# Editing a nanobody against an Ecp2 effector domain protein

The surface this nanobody covers combines a short helical stretch, neighbouring strands and several loops, and presents acidic, hydrophobic and polar side chains. It belongs to an Ecp2 effector protein domain-containing protein from the fungal family Magnaporthaceae.

Target sequence: MLFPTALLVSSLTLATAFKVPEGQANGVYRAYYNAEGKEVHEPLTADMLVMSEPEGETTILQAPTVAPVTPRQAGNPLLSKRRDNIYCGCGFTLNPGDCDAVVDNLKAQLGGHTWISPRMSYYSIMDRSVVAFVCNLSGRSTLGISANAYADWLGVITDECGRYIAGSEGTPGSSALGYMRVTGDFCGDALSSPSHHC

Starting nanobody: EVQLVESGGGLVQAGGSLRLSCAASGRTSGIRRMGWFRQAPGKERTFVARIRWSDGRTYYADSVKGRFTISRDNAKNTVYLQMNSLKPEDTAIYYCAAKVLDELGHQNLYWGQGTQVTVSS

Predicted complex (target, then binder):
Amino acid sequence: MLFPTALLVSSLTLATAFKVPEGQANGVYRAYYNAEGKEVHEPLTADMLVMSEPEGETTILQAPTVAPVTPRQAGNPLLSKRRDNIYCGCGFTLNPGDCDAVVDNLKAQLGGHTWISPRMSYYSIMDRSVVAFVCNLSGRSTLGISANAYADWLGVITDECGRYIAGSEGTPGSSALGYMRVTGDFCGDALSSPSHHC
Amino acid sequence: EVQLVESGGGLVQAGGSLRLSCAASGRTSGIRRMGWFRQAPGKERTFVARIRWSDGRTYYADSVKGRFTISRDNAKNTVYLQMNSLKPEDTAIYYCAAKVLDELGHQNLYWGQGTQVTVSS
């Protein structure tokens, strides 16, 4: 017996849409969807970092390759890195103190390496002003990332977007990271051209 | 969900030994790593030792290396902490922890109730 019912079995992609809850205290958190599809935000602790280790299929988020910036053309294409995946978020200005604080707090939680589960984000917030984040956008791979890799990518973001300007690096279906104002979906907004949000 | 029950704490003289146990029950098939932490009065909880469930690979805090040994019994879903050459500064509540992988691929950290270890001089 055939049922003509079109089953929309979780074309789901809601795994990329995390919004900082109203009234959330300052700190470092992880965000994910539970088995019932509900968005959950939980504080992270140093104990979770110490117990962290790669599980199953893993992808390590590589630090950026820094090409030399010279007046003449670089002769080695392996040293050139395209920055097509940097998004500067309409140039929104971030409070410098809040930005530094959330970045430092997130780096402390990432440590030497942290292993972020599929469809999960680690983030840090300050006074509903700035969110600093790493989003694992993969449906199956655990994402490995270090504090140093995060900081190096923020350097690339700063080079492209300016100091204390909202910005991100992102690859759909893989990962996104950066910092922005606490005003919307930071994982999804991290994958957008500034023109989509202006 | 995983429940963790510690046992084996107590009062012991300096230089003595104790063996702590932590039995896991519930959804134990997802256990990937177990470990021990401790909390002295008025201080933050600190790491002691951990063991990877699949192959028994261990890691220790510097303060306990050479004195403490973590081990496991897979059949009993139990982790042990053998504590030798105990010092008064080892006095703390000892907590068992488990990192468990759920059906969604999320890594969750579960805690036992703690067991008191007191080392007298």

Every structure here, and every gain, loss or lack of change, is a computational estimate rather than a measurement. Residues are numbered sequentially along each chain, not by an antibody scheme. Each round edits the nanobody and is compared with the running best, initially the starting design.

## Round 1: Q107→Y

Q: In CDR3, Q107 hydrogen-bonds through its backbone to target R30. What happens with Q107→Y?

A: The edit is predicted to be strongly deleterious and is dropped. The nanobody can no longer be placed reliably on the target, so there are no new contacts to interpret. One possibility is that this position lacks room for a rigid aromatic ring.

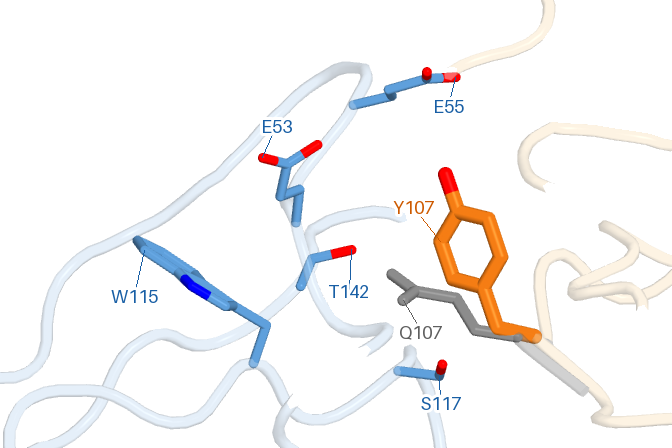
Q107→Y beside target E53, E55, W115, S117 and T142, with the old side chain gray, the new one orange and target residues blue. Dashes in these pictures mark polar contacts in a single prediction; only those that persist from model to model count as bonds in the text.

## Round 2: W53→R and L101→V

Q: Neither the nanobody's W53 in CDR2 nor its L101 in CDR3 keeps a consistent contact with the target. How do W53→R and L101→V fare together?

A: Predicted binding is improved, and both edits enter the running best. V101 now rests against target E55, while the nanobody's R53 still makes no lasting contact. The valine contact may help, but so might extra positive charge near an acidic surface, and the effects cannot be separated.

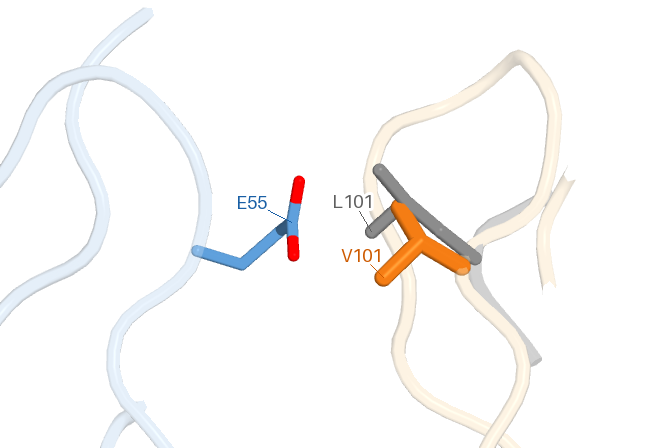
L101→V with target E55.

## Round 3: R33→I

Q: R33 in CDR1 lies against target M51 and E53 and forms a salt bridge with E53. What does R33→I do?

A: Computed binding goes up sharply, and the edit is carried forward. I33 still touches both residues, without the salt bridge, while the nanobody's R50 and K99 lose hydrogen bonds to the target backbone. A compact hydrophobic side chain probably suits the methionine better, and the nanobody has other arginines nearby to pair with target E53.

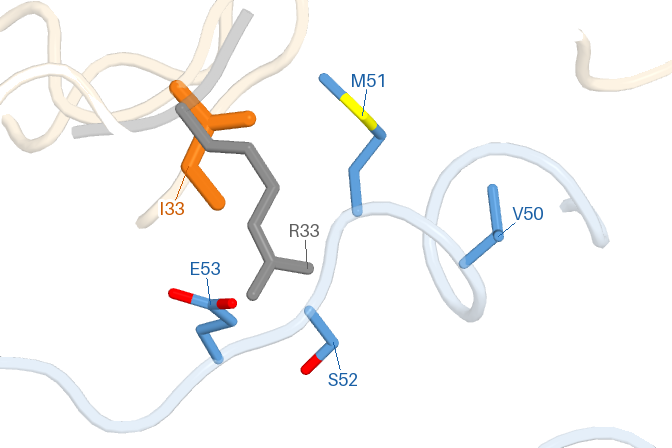
R33→I beside target V50, M51, S52 and E53.

## Round 4: R32→I and Y59→F

Q: R32 in CDR1 touches target E55 and forms a salt bridge with it, and Y59 in CDR2 grazes target V50. What follows from R32→I with Y59→F?

A: The modelled interface deteriorates, so neither edit is kept. I32 still touches target E55 but cannot pair with its charge, and F59 makes no sustained contact. The nanobody's R50 and K99 gain hydrogen bonds to the target backbone. The missing salt bridge is the likelier cause, though the paired edits leave this unproven.

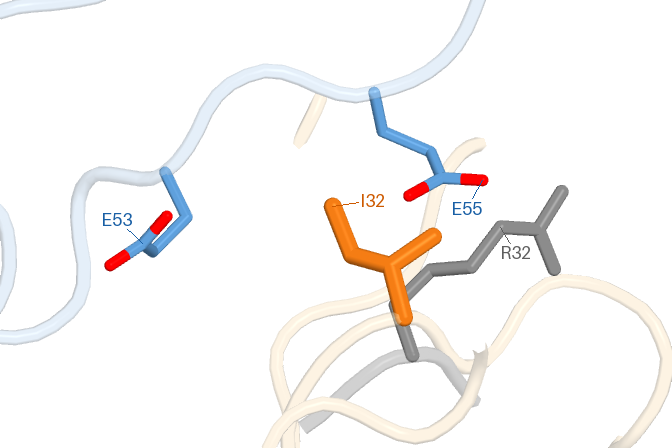
R32→I with target E53 and E55.

## Round 5: L104→R

Q: L104 in CDR3 sits against target N34 and A35. How does the design respond to L104→R?

A: Predicted binding is greatly reduced, and leucine stays. R104 only brushes target Y33, N34, A35, G37 and P118, and the nanobody's Q107 loses a hydrogen bond to the backbone of target E53. A long, charged side chain with no acidic partner seems to settle poorly here and may disturb the loop.

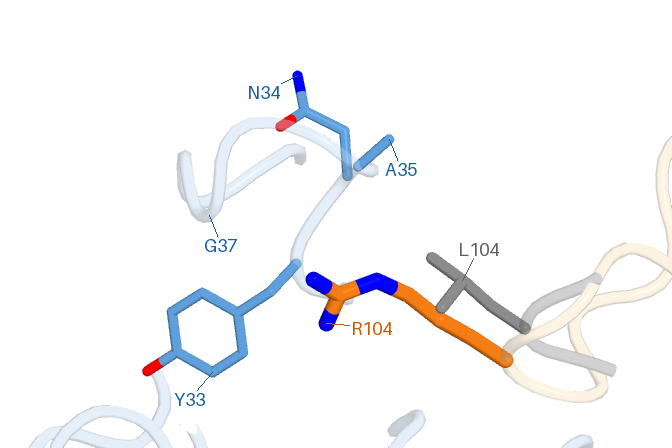
L104→R near target Y33, N34, A35 and G37.

## Round 6: Q107→E

Q: In the running best, Q107 makes backbone hydrogen bonds to target R30 and S117, and its side chain bonds to the backbone of target E53. What is the effect of Q107→E?

A: The edit is predicted to diminish binding severely and is discarded. E107 keeps the bonds to R30 and S117 but loses the one to E53, and the nanobody's V101 leaves target E55. Glutamate has glutamine's shape but cannot donate a side-chain hydrogen bond, and the nearby target acids probably repel it.

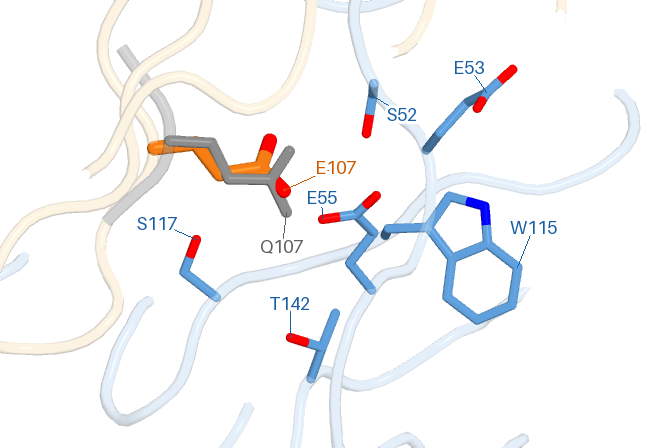
Q107→E among target S52, E53, E55, W115, S117 and T142.

## Round 7: V101→E

Q: V101 in CDR3 rests against target E55. Where does V101→E leave the design?

A: Computed binding goes down steeply, so valine remains. E101 finds no stable contact with the target, and the nanobody's Q107 again loses its bond to the backbone of target E53. Repulsion between the new glutamate and target E55 is a likely explanation.

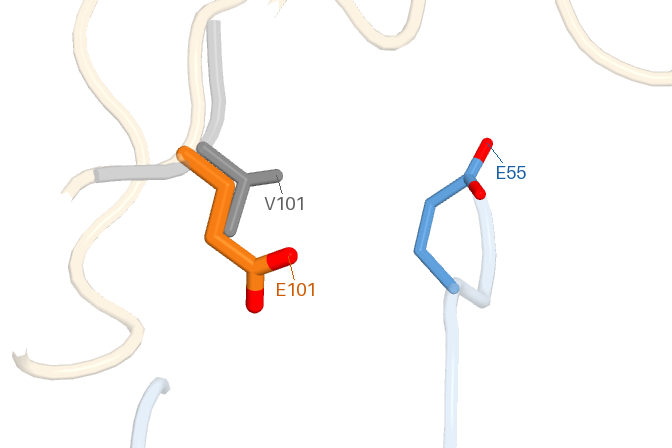
V101→E with target E55.

## Round 8: Y59→I

Q: Y59 in CDR2 has only a glancing contact with target V50. What comes of Y59→I?

A: The edit is predicted to be neutral, and the running best keeps tyrosine. I59 has no regular contact with the target, while the nanobody's R50 regains a hydrogen bond to the backbone of target V50. Position 59 appears peripheral, which adds to the suspicion that R32→I caused the loss in round 4.

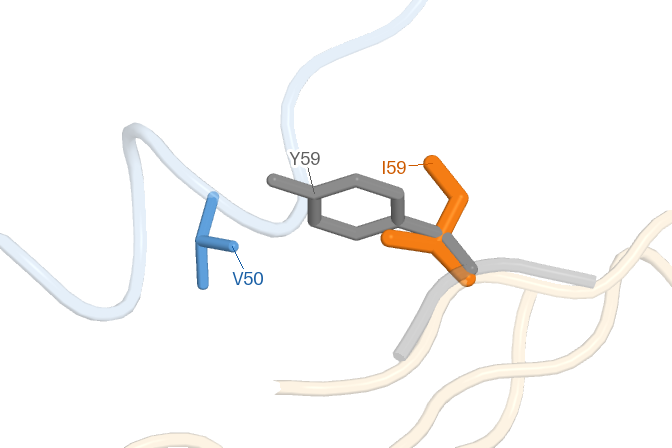
Y59→I with target V50.

## Round 9: G105→L

Q: G105 in CDR3 hydrogen-bonds through its backbone to target S117. What does G105→L bring?

A: The edit is predicted to boost binding and joins the running best. L105 keeps the backbone bond and adds contact with target P118. On the nanobody, K99 gains a salt bridge to target E55 and Q107 comes to touch that residue, although Q107 loses its bond to target S117 and L104 leaves target A35. Leucine plausibly covers nonpolar proline surface that glycine cannot reach, and the accompanying shifts may contribute.

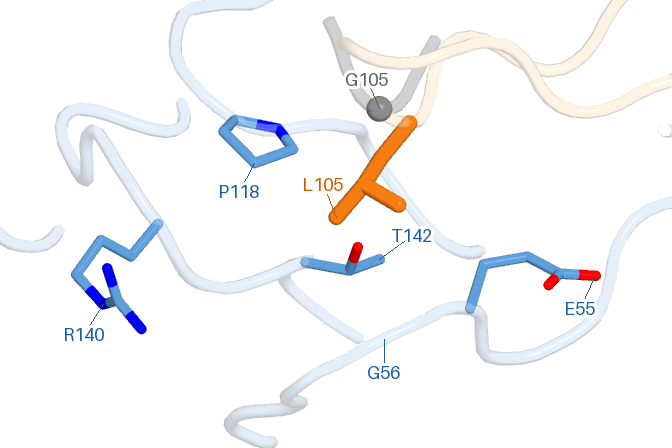
G105→L beside target E55, G56, P118, R140 and T142.

## Round 10: G35→I

Q: G35 in CDR1 makes only faint contact with target M51. How does G35→I turn out?

A: The modelled interface deteriorates badly, and glycine is retained. No dependable binding arrangement emerges, so contacts cannot explain the result. A branched side chain may crowd the target's helix or the nanobody's own neighbouring residues.

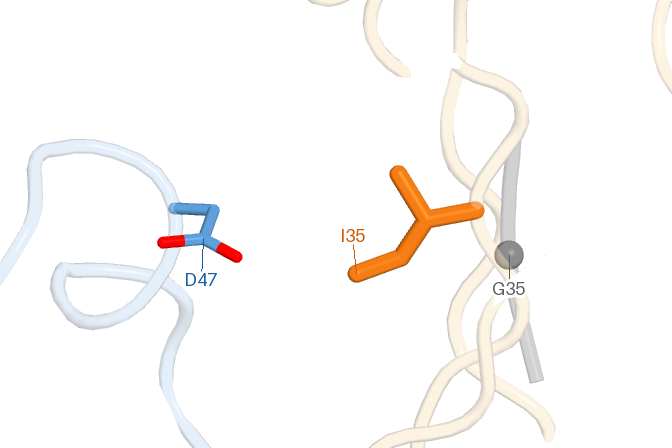
G35→I with target D47.

## Round 11: L105→Y

Q: L105 in CDR3 lies against target P118 and keeps a backbone hydrogen bond to target S117. What happens with L105→Y?

A: Predicted binding is reduced, so leucine stays. Y105 makes the same contacts, which therefore do not account for the difference. Leucine may simply fit this space better than a larger, flatter and more polar ring.

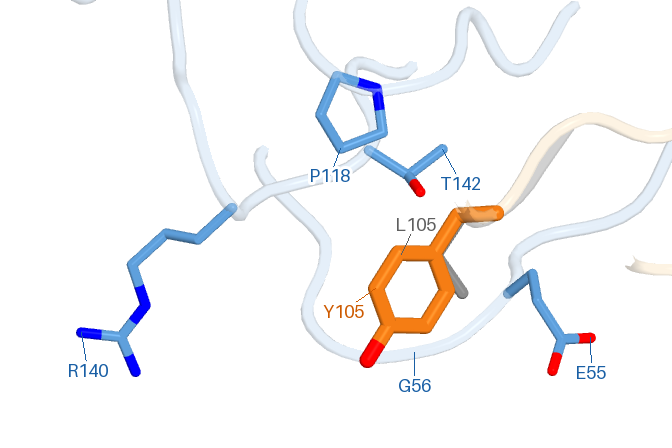
L105→Y beside target E55, G56, P118, R140 and T142.

## Round 12: R50→Y and V101→L

Q: R50 in CDR2 touches target M51 and E53, with a salt bridge to E53, and V101 in CDR3 touches target E55. How do R50→Y and V101→L perform together?

A: The pair is predicted to be highly deleterious and is not kept. Y50 touches the same residues but trades the salt bridge for a hydrogen bond, and L101 only skims target E55. The nanobody's K99 loses its salt bridge to E55, while its L104 regains contact with target N34 and A35. Weaker charge pairing could explain the drop, but neither edit can be blamed alone.

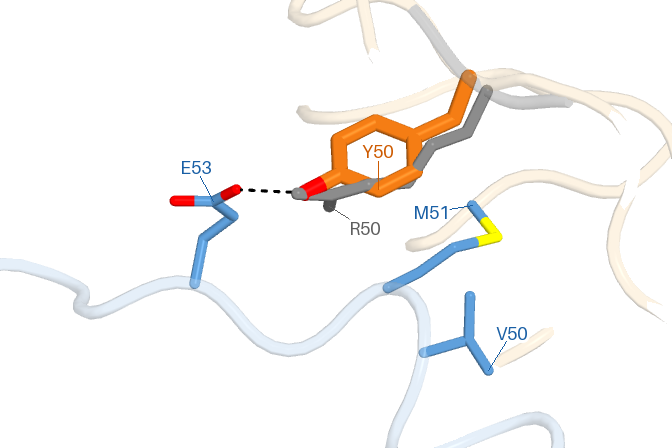
R50→Y with target V50, M51 and E53.

## Round 13: L109→R

Q: L109 in CDR3 nestles against D47, M48 and M51 of the target's helix. What is the result of L109→R?

A: Computed binding goes down by a wide margin, and the edit is dropped. R109 forms a salt bridge with target D47 but loses both methionines. The hydrophobic contact is apparently worth more than the added charge pair, perhaps because the nanobody's framework R45 already pairs with D47.

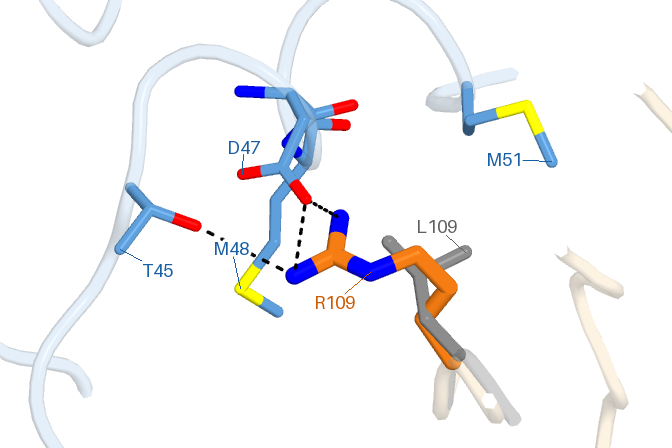
L109→R near target T45, D47, M48 and M51.

## Round 14: I33→R

Q: I33 in CDR1 touches target M51 and E53. What does I33→R, a return to the starting residue, do in the present design?

A: It is predicted to diminish binding, so isoleucine remains. R33 touches both residues, forms a salt bridge with E53 and hydrogen-bonds to the backbone of target S52. However, the nanobody's R50 and R52 both lose their salt bridges to E53. The arginines seem to compete for the same acid, which fits the result of round 3.

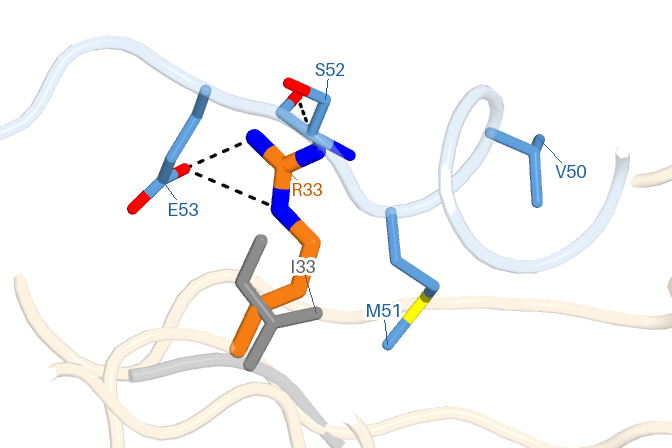
I33→R beside target V50, M51, S52 and E53.

## Round 15: I33→Y

Q: With I33 still against target M51 and E53, how does I33→Y fare?

A: Predicted binding is much reduced, and the running best stands. Y33 touches and hydrogen-bonds to target E53 but loses M51, and the nanobody's R52 loses its salt bridge to E53. Like arginine, tyrosine appears to engage the glutamate at a neighbour's expense, and it also gives up the methionine.

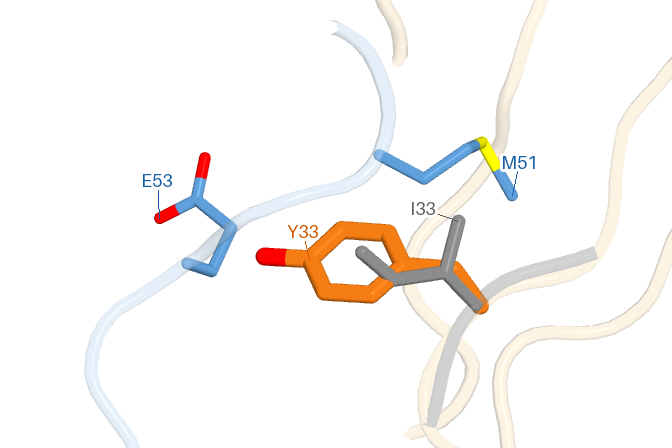
I33→Y with target M51 and E53.

## Round 16: H106→S

Q: H106 in CDR3 lies against Y32 and M120 on the target's strands. What follows from H106→S?

A: The modelled interface deteriorates greatly, and histidine is kept. S106 makes only marginal contact with target Y32, S117 and M120. Serine is probably too short to cover the aromatic and methionine surface that the histidine ring reaches.

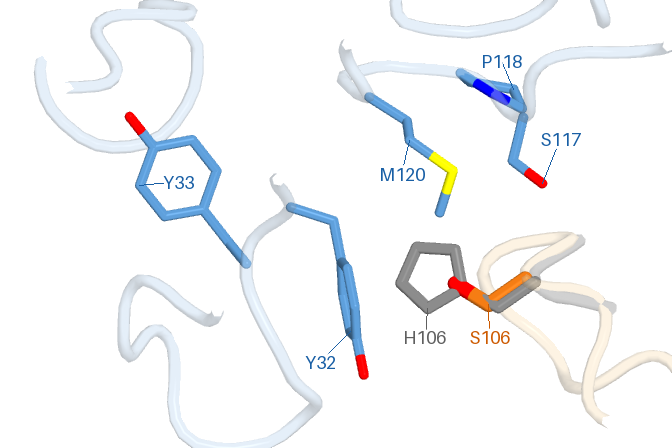
H106→S among target Y32, Y33, S117, P118 and M120.

## The overall best design

The design from round 9 is the overall best, carrying R33→I, W53→R, L101→V and G105→L. Its predicted binding is greatly improved over the start, and its interface is modelled with confidence.

Final nanobody: EVQLVESGGGLVQAGGSLRLSCAASGRTSGIRIMGWFRQAPGKERTFVARIRRSDGRTYYADSVKGRFTISRDNAKNTVYLQMNSLKPEDTAIYYCAAKVVDELLHQNLYWGQGTQVTVSS

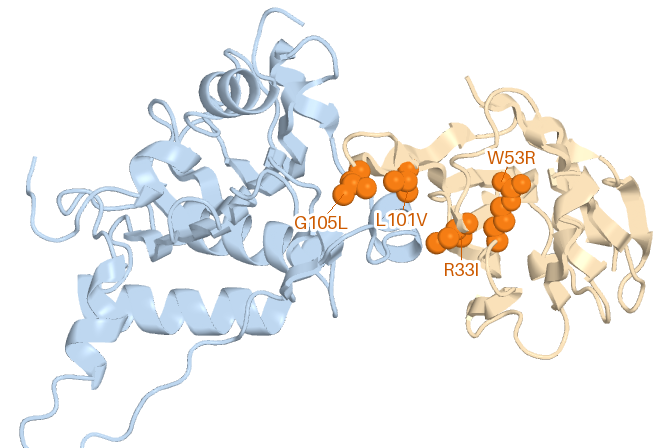
The whole final complex, with the target pale blue, the nanobody pale orange and the side chains that differ from the start as orange spheres.

## What this target wants from a binder

On the target's helix, the predictions favor hydrophobic cover for M48, V50 and M51. The nanobody supplies it with I33 and L109, supported by framework F37 and F47, while its R45 and W111 meet target D47.

At the target's acidic loop, they favor well-placed positive charges: nanobody R50 and R52 for target E53, and nanobody R32 and K99 for target E55. The nanobody's small V101 and neutral, hydrogen-bond-donating Q107 fit alongside them.

Along the target's strands and adjoining loops, the models favor the ring of nanobody H106 against target Y32 and M120, and leucine at nanobody position 105 against target P118. Nanobody Q107 and N108 hydrogen-bond to target R30. Position 104 does better as leucine than arginine, and position 59 appears to matter little.

On the nanobody, the predictions argue against acids at 101 or 107, tyrosine at 33, 105 or 107, a bulky replacement for G35 and a small one for H106. They also argue against arginine at 33 or 109, where a new salt bridge comes at the cost of neighbouring charge pairs or of contact with the target's methionines.